# Swapping side chains on a nanobody against a TNase-like protein

The target is a TNase-like domain-containing protein from unclassified Flavobacteriaceae.

Target sequence: MKKLLLVLFFIPLVSFGQTHSIKRVIDGDTFIIDNGERVRMIGINAPELKDQFGIESKNHLEKLIQYKQVTLVKDDLTKNRDYFKRLLRYVYVGETDISLKMISDGFAKAYLKYKFSKAEQYKLAAKD

Starting nanobody, numbered sequentially along the chain: DVQLVESGGGLVQPGGSLRLSCAYSGSISSRLFMDWYRQAPGKERELVAGIDLPITNYADSTNYADSVKGRFTISRDSAKNTVYLQMNSLKPEDTAVYYCNALVVTDEGTYDYWGQGTQVTVSS

Co-folded model of the target and the binder:
Amino acid sequence: MKKLLLVLFFIPLVSFGQTHSIKRVIDGDTFIIDNGERVRMIGINAPELKDQFGIESKNHLEKLIQYKQVTLVKDDLTKNRDYFKRLLRYVYVGETDISLKMISDGFAKAYLKYKFSKAEQYKLAAKD
Amino acid sequence: DVQLVESGGGLVQPGGSLRLSCAYSGSISSRLFMDWYRQAPGKERELVAGIDLPITNYADSTNYADSVKGRFTISRDSAKNTVYLQMNSLKPEDTAVYYCNALVVTDEGTYDYWGQGTQVTVSS
Repeated sequence: MKKLLLVLFFIPLVSFGQTHSIKRVIDGDTFIIDNGERVRMIGINAPELKDQFGIESKNHLEKLIQYKQVTLVKDDLTKNRDYFKRLLRYVYVGETDISLKMISDGFAKAYLKYKFSKAEQYKLAAKD
Repeated sequence: DVQLVESGGGLVQPGGSLRLSCAYSGSISSRLFMDWYRQAPGKERELVAGIDLPITNYADSTNYADSVKGRFTISRDSAKNTVYLQMNSLKPEDTAVYYCNALVVTDEGTYDYWGQGTQVTVSS
């Protein structure tokens, strides 16, 4: 007879961070969350809005995260904020790494100028 | 400062239509995002629809919550500095106070402006 193991405990502390609603996607690597904070996604660089793919990149990020709950995760190798006071974060919808998805979908490039923990994964995801 | 004035709310039967208007003051040369939110009694305020008013020659970009896709349409009239929310096939669950929101993005930061809200009630 199969023994049912009842786990009395559940998760919460396994989360990468607090979940947030999206107030507005600004471009393909920057957005604003429900508390007004600007978030710059670690490890990617999207085209500027005025460039050929800038609007397409912004629209793709919007498709992935607008109207979703996102989890923001700090990286010990990066500062909490950049020069412009934007939060530097990895961004997840459920278990999906959104920066990685933007790269693999062809809407942003891996940005390897600075060290970050997921650099090798993002480098491998990058294509022409 | 930016001021927002909503209008067009009211009482309507299920299946009916309303058009909300949001008139904004000033001609802002910076990047402008206009959004409609709603808040039903006892619930959190939620984003319903948004329109990105581009600085360049690109067309307006719009987005919608899944619960309103196909029924609501956000649009603008640049000559009147007004954004509209056309609401068709209204349901009782659309009952809420609807708020217009303007987000102005500048080199110095972002600035968030809200209207006073307009009540929409869908009831037989």

All structures and binding effects here are computed, and it would take experiments to confirm them.

## Met34→Trp + Gly50→Val + Leu103→Trp

In the starting nanobody, our baseline, Leu103 of CDR3 rests against the target's Arg24. Met34 grazes that arginine, and Gly50 grazes both it and target Tyr67.

The mutant comes out far behind in the prediction, with no reliable binding arrangement. All three swaps add bulk near Arg24, so crowding is a plausible cause.

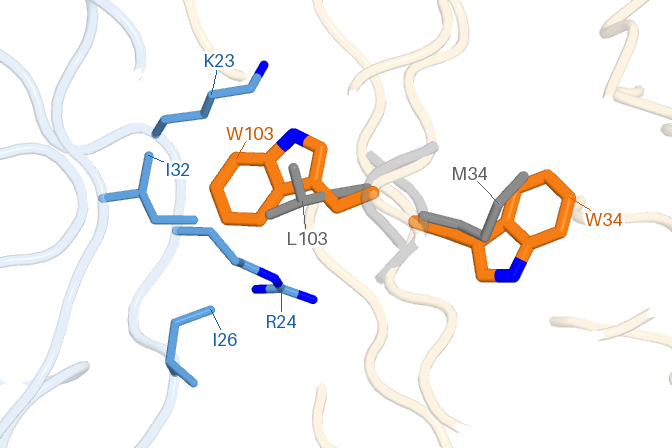
Leu103→Trp and Met34→Trp laid onto the baseline pose near target Lys23, Arg24, Ile26 and Ile32, with old side chains gray, new ones orange and target residues blue. Only one of the repeated predictions is pictured each time, with dashes for its possible hydrogen bonds; some don't hold up in repeat predictions, and the text doesn't count them.

## Asp107→Pro + Gly109→Ala

Both residues sit in CDR3, and neither has a steady partner on the target.

The pair is predicted to be helpful and becomes the baseline. The backbones of Pro107 and neighboring Glu108 now hydrogen-bond to target Arg38, Ala109 brushes it, and the nanobody's Val105 settles against target Ile26. Proline restricts backbone rotation and alanine is less flexible than glycine, so together they may hold the loop in a shape that suits Arg38.

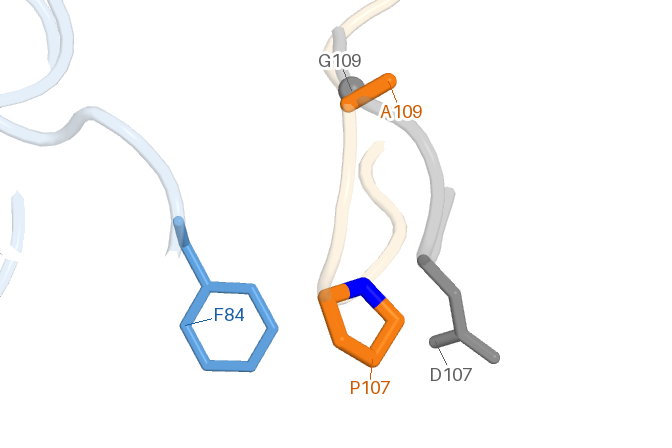
Asp107→Pro and Gly109→Ala, with target Phe84.

## Phe33→Ile + Gly50→Thr

Phe33, in CDR1, lies against target Arg24 and Ile26. Gly50, in CDR2, makes only glancing contact with target Arg24 and Tyr67.

By the model, this mutant is much less likely to bind, and its placement is uncertain. Isoleucine may be a poor substitute for a broad ring. Or position 50 may lack room for a branched side chain, which would also fit the earlier valine.

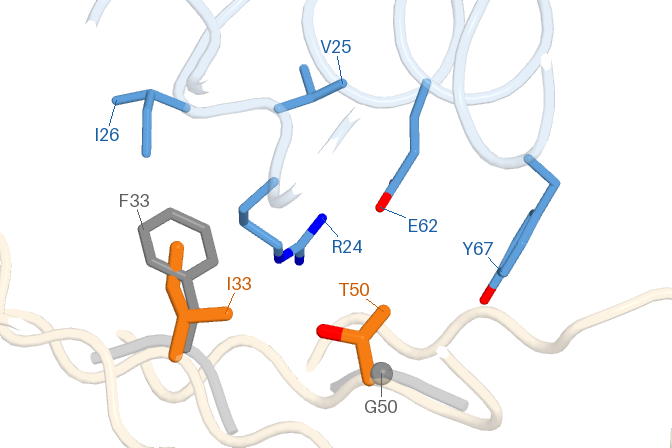
Phe33→Ile and Gly50→Thr near target Arg24, Ile26, Glu62 and Tyr67.

## Asp35→Leu + Ile51→Leu

Both positions engage the target's Arg24: Asp35 through a salt bridge, Ile51 through a backbone hydrogen bond.

The calculation strongly disfavors the pair and finds no convincing complex. Leucine keeps the backbone groups at 51 but cannot balance arginine's charge at 35, making the missing acid the likelier culprit.

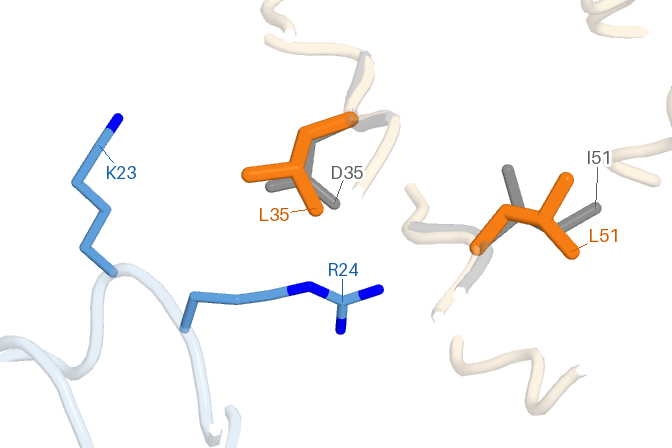
Asp35→Leu and Ile51→Leu overlaid on the baseline pose beside target Lys23 and Arg24.

## Asp52→Trp + Asn101→Trp + Thr106→Glu

The nanobody's Asp52 forms a salt bridge with Lys58 on a target helix. Asn101 hydrogen-bonds to target Lys23, and Thr106 skims target Arg38.

These swaps are predicted to be very damaging, leaving no dependable pose. Two small polar partners of lysines become large rings, which could cost both fit and polar bonding. Any benefit from an acid near Arg38 is hidden.

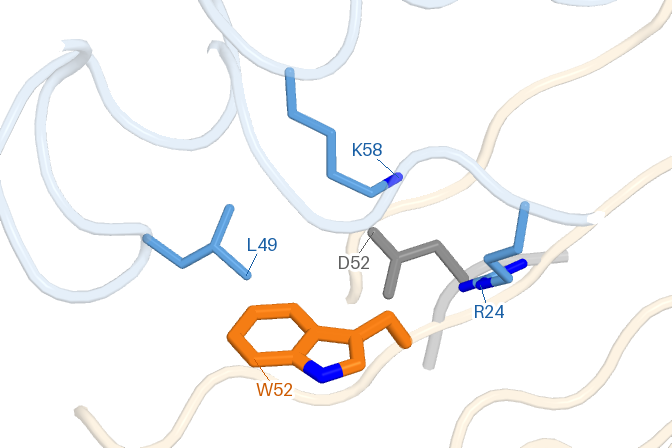
Asp52→Trp with target Arg24, Leu49 and Lys58.

## Phe33→Tyr + Asp112→Glu

Phe33 covers target Arg24 and Ile26, while Asp112 in CDR3 pairs with the positive charge of target Lys23.

This mutant comes out behind in the prediction. Tyr33 keeps the ring contacts and adds a hydrogen bond to the Ile26 backbone, and Glu112 keeps the salt bridge. Elsewhere, the nanobody's Asp52 gains a salt bridge to target Arg24 but nears the like-charged target Glu62. Hydrogen bonds from its Ser61 and Asn101 to target Lys58 and Lys23 disappear. That reshuffling may outweigh the gains.

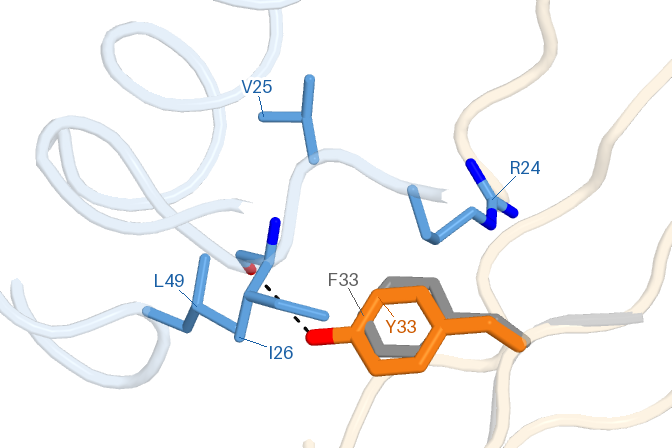
Phe33→Tyr among target Arg24, Val25, Ile26 and Leu49.

## Asp52→Leu + Tyr58→Phe + Thr110→Lys

Asp52 is salt-bridged to target Lys58, the nanobody's Tyr58 leans on target Ile55, and Thr110 meets target Ile32 and Arg38.

The prediction puts this mutant far behind and cannot place it with confidence. Charge offers an explanation: an acid is removed beside a lysine, and a lysine is added beside an arginine. The effect of dropping tyrosine's hydroxyl cannot be separated out.

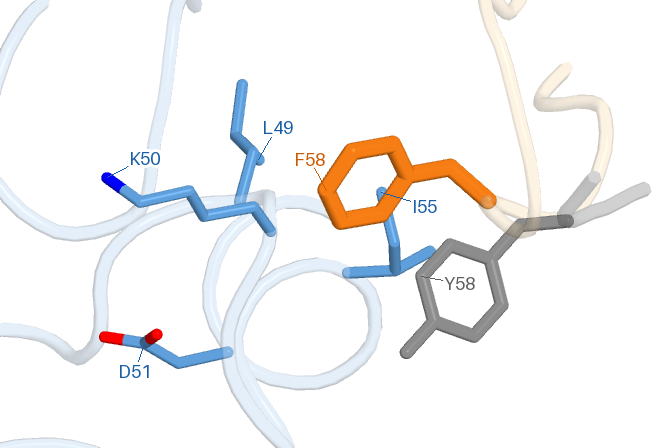
Tyr58→Phe laid onto the baseline pose near target Leu49, Lys50, Asp51 and Ile55.

## Pro54→Ala + Asp112→Glu

Pro54, in CDR2, has no lasting contact with the target. Asp112 holds the salt bridge to target Lys23.

The calculation favors this pair, and it joins the baseline. The longer Glu112 keeps the bridge and also lies along Lys23. Ala54 just reaches target Leu49, and CDR2's contacts shift. The nanobody's Ile55 and Asp60 now meet the target's Ile55 in place of Tyr58, while Asp52 and Ser61 let go of target Lys58. In CDR1, Arg31 gains a hydrogen bond to the backbone of target Ile26.

Removing proline may let CDR2 settle differently. Since Glu112 has now appeared on both sides of the ledger, its partner swap seems to matter.

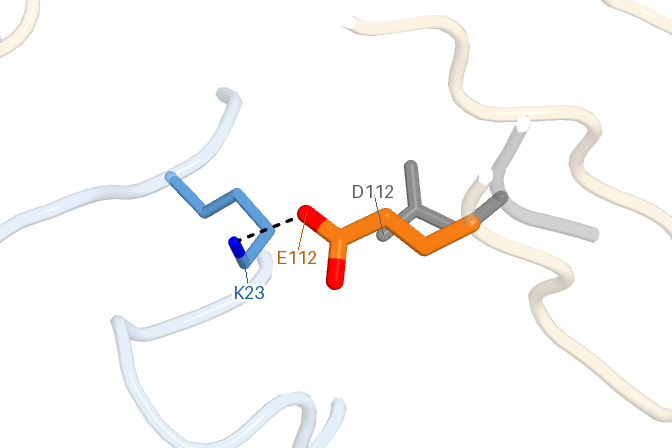
Asp112→Glu beside target Lys23.

## Tyr58→Asp + Glu108→Phe + Thr110→Val

Tyr58 now has no steady target contact. Glu108 bonds to target Arg38 through its backbone, and Thr110 rests on target Ile32.

The trio is predicted to be advantageous, so all three swaps carry forward. Phe108 keeps the backbone bond and sets its ring against Tyr83 and Phe84 in a target loop. Val110, shaped like threonine but nonpolar, contacts both Ile32 and Arg38. Asp58 finds no partner, though Asp52 regains its bridge to target Lys58. Added nonpolar contact from CDR3 is the likeliest source of the gain.

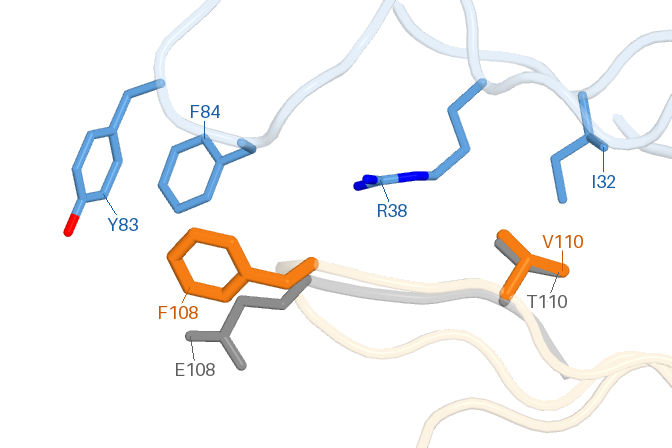
Glu108→Phe and Thr110→Val with target Ile32, Arg38, Tyr83 and Phe84.

## Phe108→Leu + Glu112→Leu

Phe108 links target Arg38, Tyr83 and Phe84, and Glu112 lies along target Lys23 in a salt bridge.

The model makes this mutant much less likely to bind. Leu108 loses the aromatic neighbors and only grazes Arg38, and the nanobody's Pro107 loses a contact it had with Phe84. Leu112 still touches Lys23 but offers no charge. Being nonpolar is apparently not enough at one or both sites.

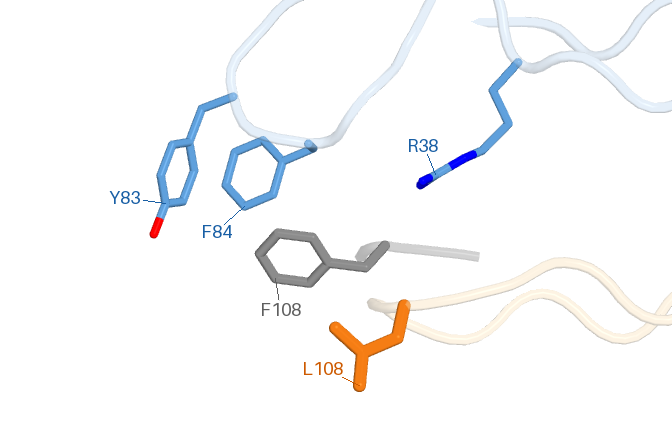
Phe108→Leu near target Arg38, Tyr83 and Phe84.

## Phe33→Ile + Phe108→Met

Phe33 spans target Arg24 and Ile26. Phe108 sits against target Tyr83 and Phe84, with its backbone bonded to target Arg38.

Together the swaps are predicted to be very harmful. Ile33 reaches Arg24 but not Ile26, and Met108 keeps Arg38 and Phe84 but misses Tyr83. The nanobody's Asp52 also parts from target Lys58, and its Pro107 from Phe84. Each replacement seems to cover only part of what a flat ring covered.

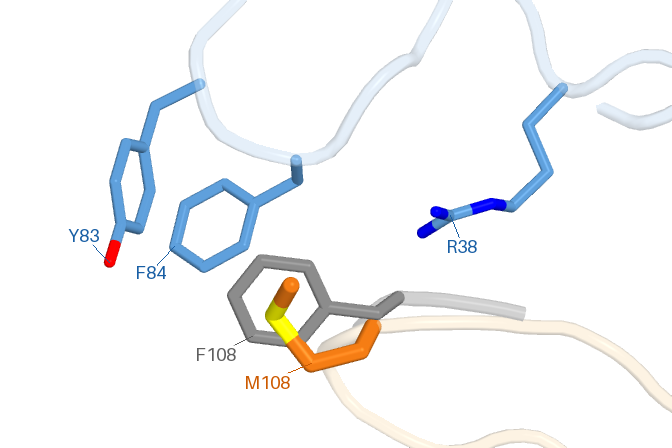
Phe108→Met with target Arg38, Tyr83 and Phe84.

## Ile55→Leu + Leu103→Met + Phe108→Val

The nanobody's Ile55 nestles among target Leu49, Ile55 and Lys58. Leu103 lies on target Arg24, and Phe108 on target Tyr83 and Phe84.

This combination is heavily disfavored by the calculation. Leu55 retains only faint contact, Met103 shifts to target Lys23 and Ile32, and Val108 keeps just the backbone bond to target Arg38. The bridge from Asp52 to Lys58 goes too. Every swap preserves nonpolar character, which suggests that shape and reach matter.

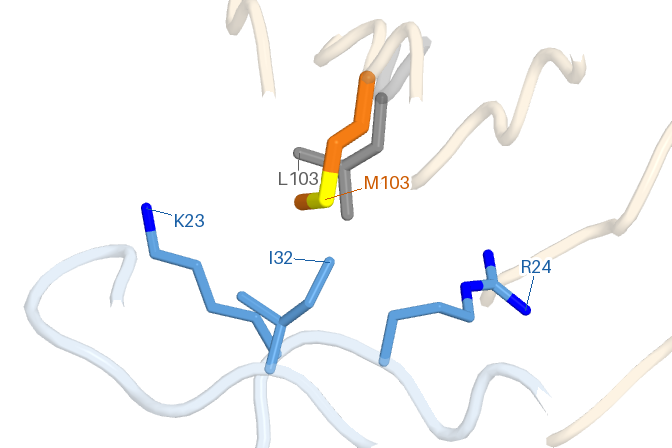
Leu103→Met near target Lys23, Arg24 and Ile32.

## Ile51→Val + Leu103→Tyr

Ile51 hydrogen-bonds to target Arg24 through its backbone, and Leu103 presses against the same residue.

The mutant comes out far behind in the prediction. Yet Val51 keeps the bond, Tyr103 touches both Arg24 and target Lys23, and framework Ala65 gains a backbone hydrogen bond to target Tyr67. The contacts do not explain this result.

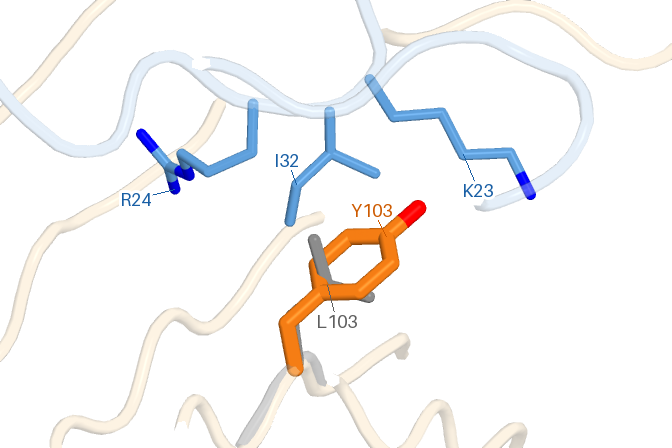
Leu103→Tyr beside target Lys23, Arg24 and Ile32.

## Asp35→Val + Ile51→Ser + Phe108→Ala

Asp35 and Ile51 both hold target Arg24, while Phe108 engages target Arg38, Tyr83 and Phe84.

Binding is far less likely by the model, which settles on no clear arrangement. Valine cannot form the salt bridge, alanine is probably too short for the aromatic pair, and serine may give CDR2 less support. Any of these could contribute.

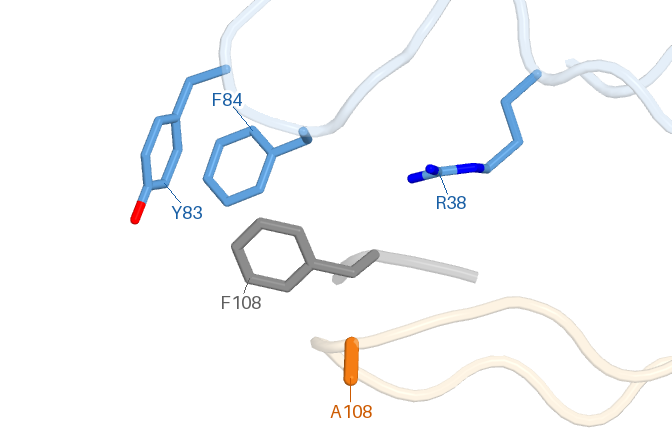
Phe108→Ala overlaid on the baseline pose with target Arg38, Tyr83 and Phe84.

## Met34→Gly + Thr106→Arg + Ala109→Lys

These residues touch the target only lightly: Met34 at Arg24, and Thr106 and Ala109 at Arg38.

The swaps are predicted to be highly damaging, and no trustworthy complex emerges. New positive charges beside Arg38 may repel it. Position 34 also typically points into a nanobody's core, where glycine could leave a cavity.

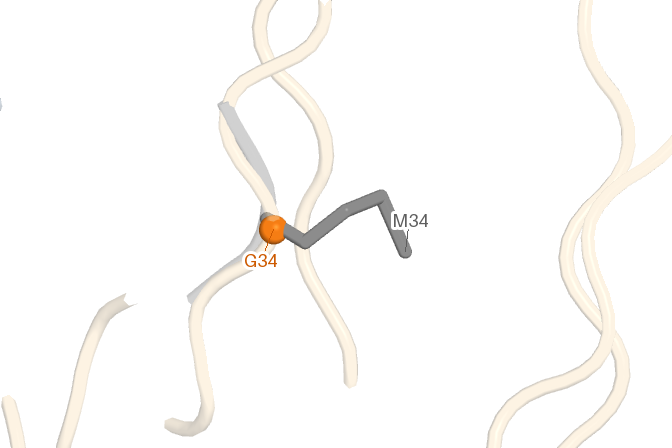
Met34→Gly laid onto the baseline pose, with no target residue close enough to draw.

## Phe33→Asp + Phe108→Trp

Phe33 rests on target Arg24 and Ile26, and Phe108 on target Tyr83 and Phe84 beside its backbone bond to Arg38.

The calculation strongly disfavors this mutant and leaves its position unresolved. Aspartate could pair with Arg24 in principle, but offers little surface to Ile26. Tryptophan may be too large at 108, though the accompanying swap prevents a separate verdict.

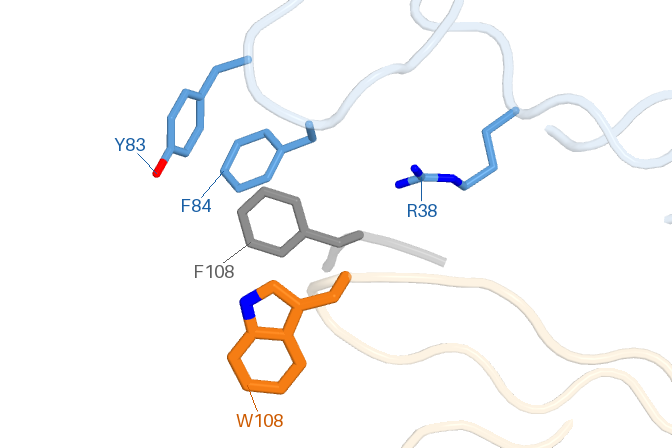
Phe108→Trp overlaid on the baseline pose near target Arg38, Tyr83 and Phe84.

## Ile51→Asn + Ile55→Pro

In CDR2, Ile51 makes its backbone bond to target Arg24, and Ile55 contacts the target's Leu49, Ile55 and Lys58.

This pair falls far behind in the prediction, without a credible pose. Proline shortens the nonpolar reach at 55 and constrains the backbone. Asparagine may disturb how position 51 supports the loop.

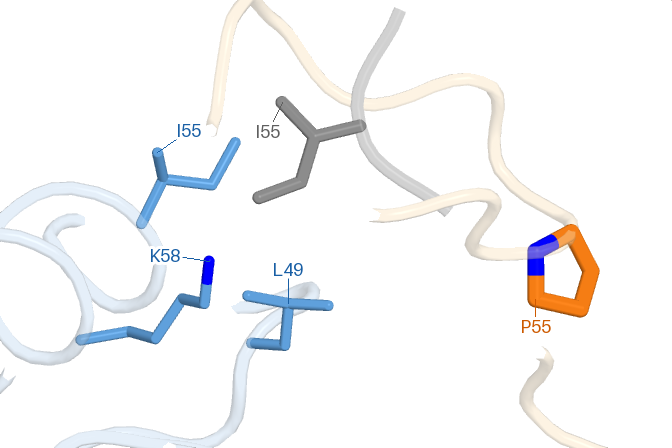
Ile55→Pro laid onto the baseline pose among target Leu49, Ile55 and Lys58.

## Phe33→Ile + Pro107→His

Phe33 lies across target Arg24 and Ile26. Pro107 touches target Phe84 and bonds through its backbone to target Arg38.

The predicted effect is very harmful. Ile33 again misses Ile26, and His107 keeps the backbone bond but loses Phe84. CDR2 loosens too, with Asp52 leaving target Lys58 and the nanobody's Ile55 leaving the target's Ile55. The recurring loss at Ile26 suggests that isoleucine is too short here, although histidine may share the blame.

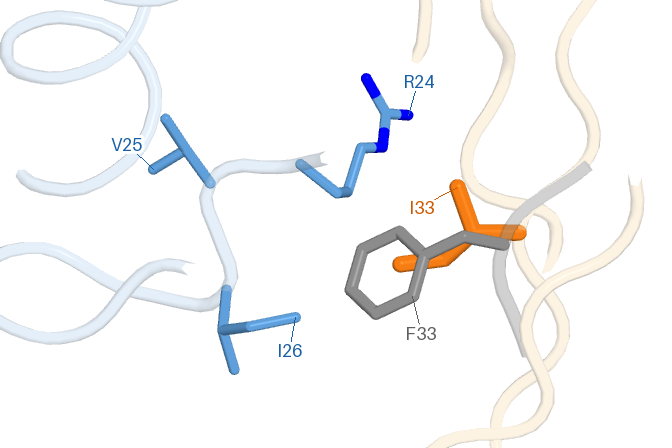
Phe33→Ile with target Arg24, Val25 and Ile26.

## The final design

The best design carries Pro54→Ala + Tyr58→Asp + Asp107→Pro + Glu108→Phe + Gly109→Ala + Thr110→Val + Asp112→Glu. It comes out far ahead of the starting nanobody in the prediction, with a confidently modelled interface.

Final sequence: DVQLVESGGGLVQPGGSLRLSCAYSGSISSRLFMDWYRQAPGKERELVAGIDLAITNDADSTNYADSVKGRFTISRDSAKNTVYLQMNSLKPEDTAVYYCNALVVTPFAVYEYWGQGTQVTVSS

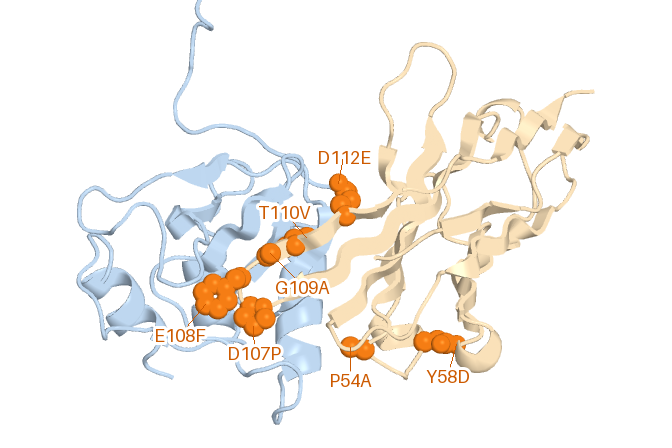
The final complex, with the target pale blue, the nanobody pale orange and side chains that differ from the start as orange spheres.

## What this target wants from a binder

The predictions favor meeting the target's positive charges with acids: the nanobody's Asp35 for Arg24, Glu112 for Lys23 and Asp52 for Lys58. The last of these bridges was absent from one improved mutant, so it may be less essential. Arg24 is a hub that also takes contacts from Phe33, Leu103 and the backbone of Ile51.

In CDR3, the calculation favors Pro107 and Phe108, whose backbones bond to target Arg38. Both touch target Phe84, and the phenylalanine reaches Tyr83 as well. Compact, nonpolar Val110 suits target Ile32. Elsewhere, Phe33 covers target Ile26, the nanobody's Ile55 fits against the target's Leu49, Ile55 and Lys58, and framework Leu47, Asn63 and Ala65 meet target Tyr67.

The model disfavors mutants that strip the acids, add positive charge near Arg38, add bulk around Arg24, or replace the phenylalanines at 33 and 108. Because every mutant combined swaps, these preferences for single positions remain inferences. All the predicted gains came from mutants that recruited loosely engaged loop positions while preserving the chemistry of the main contacts.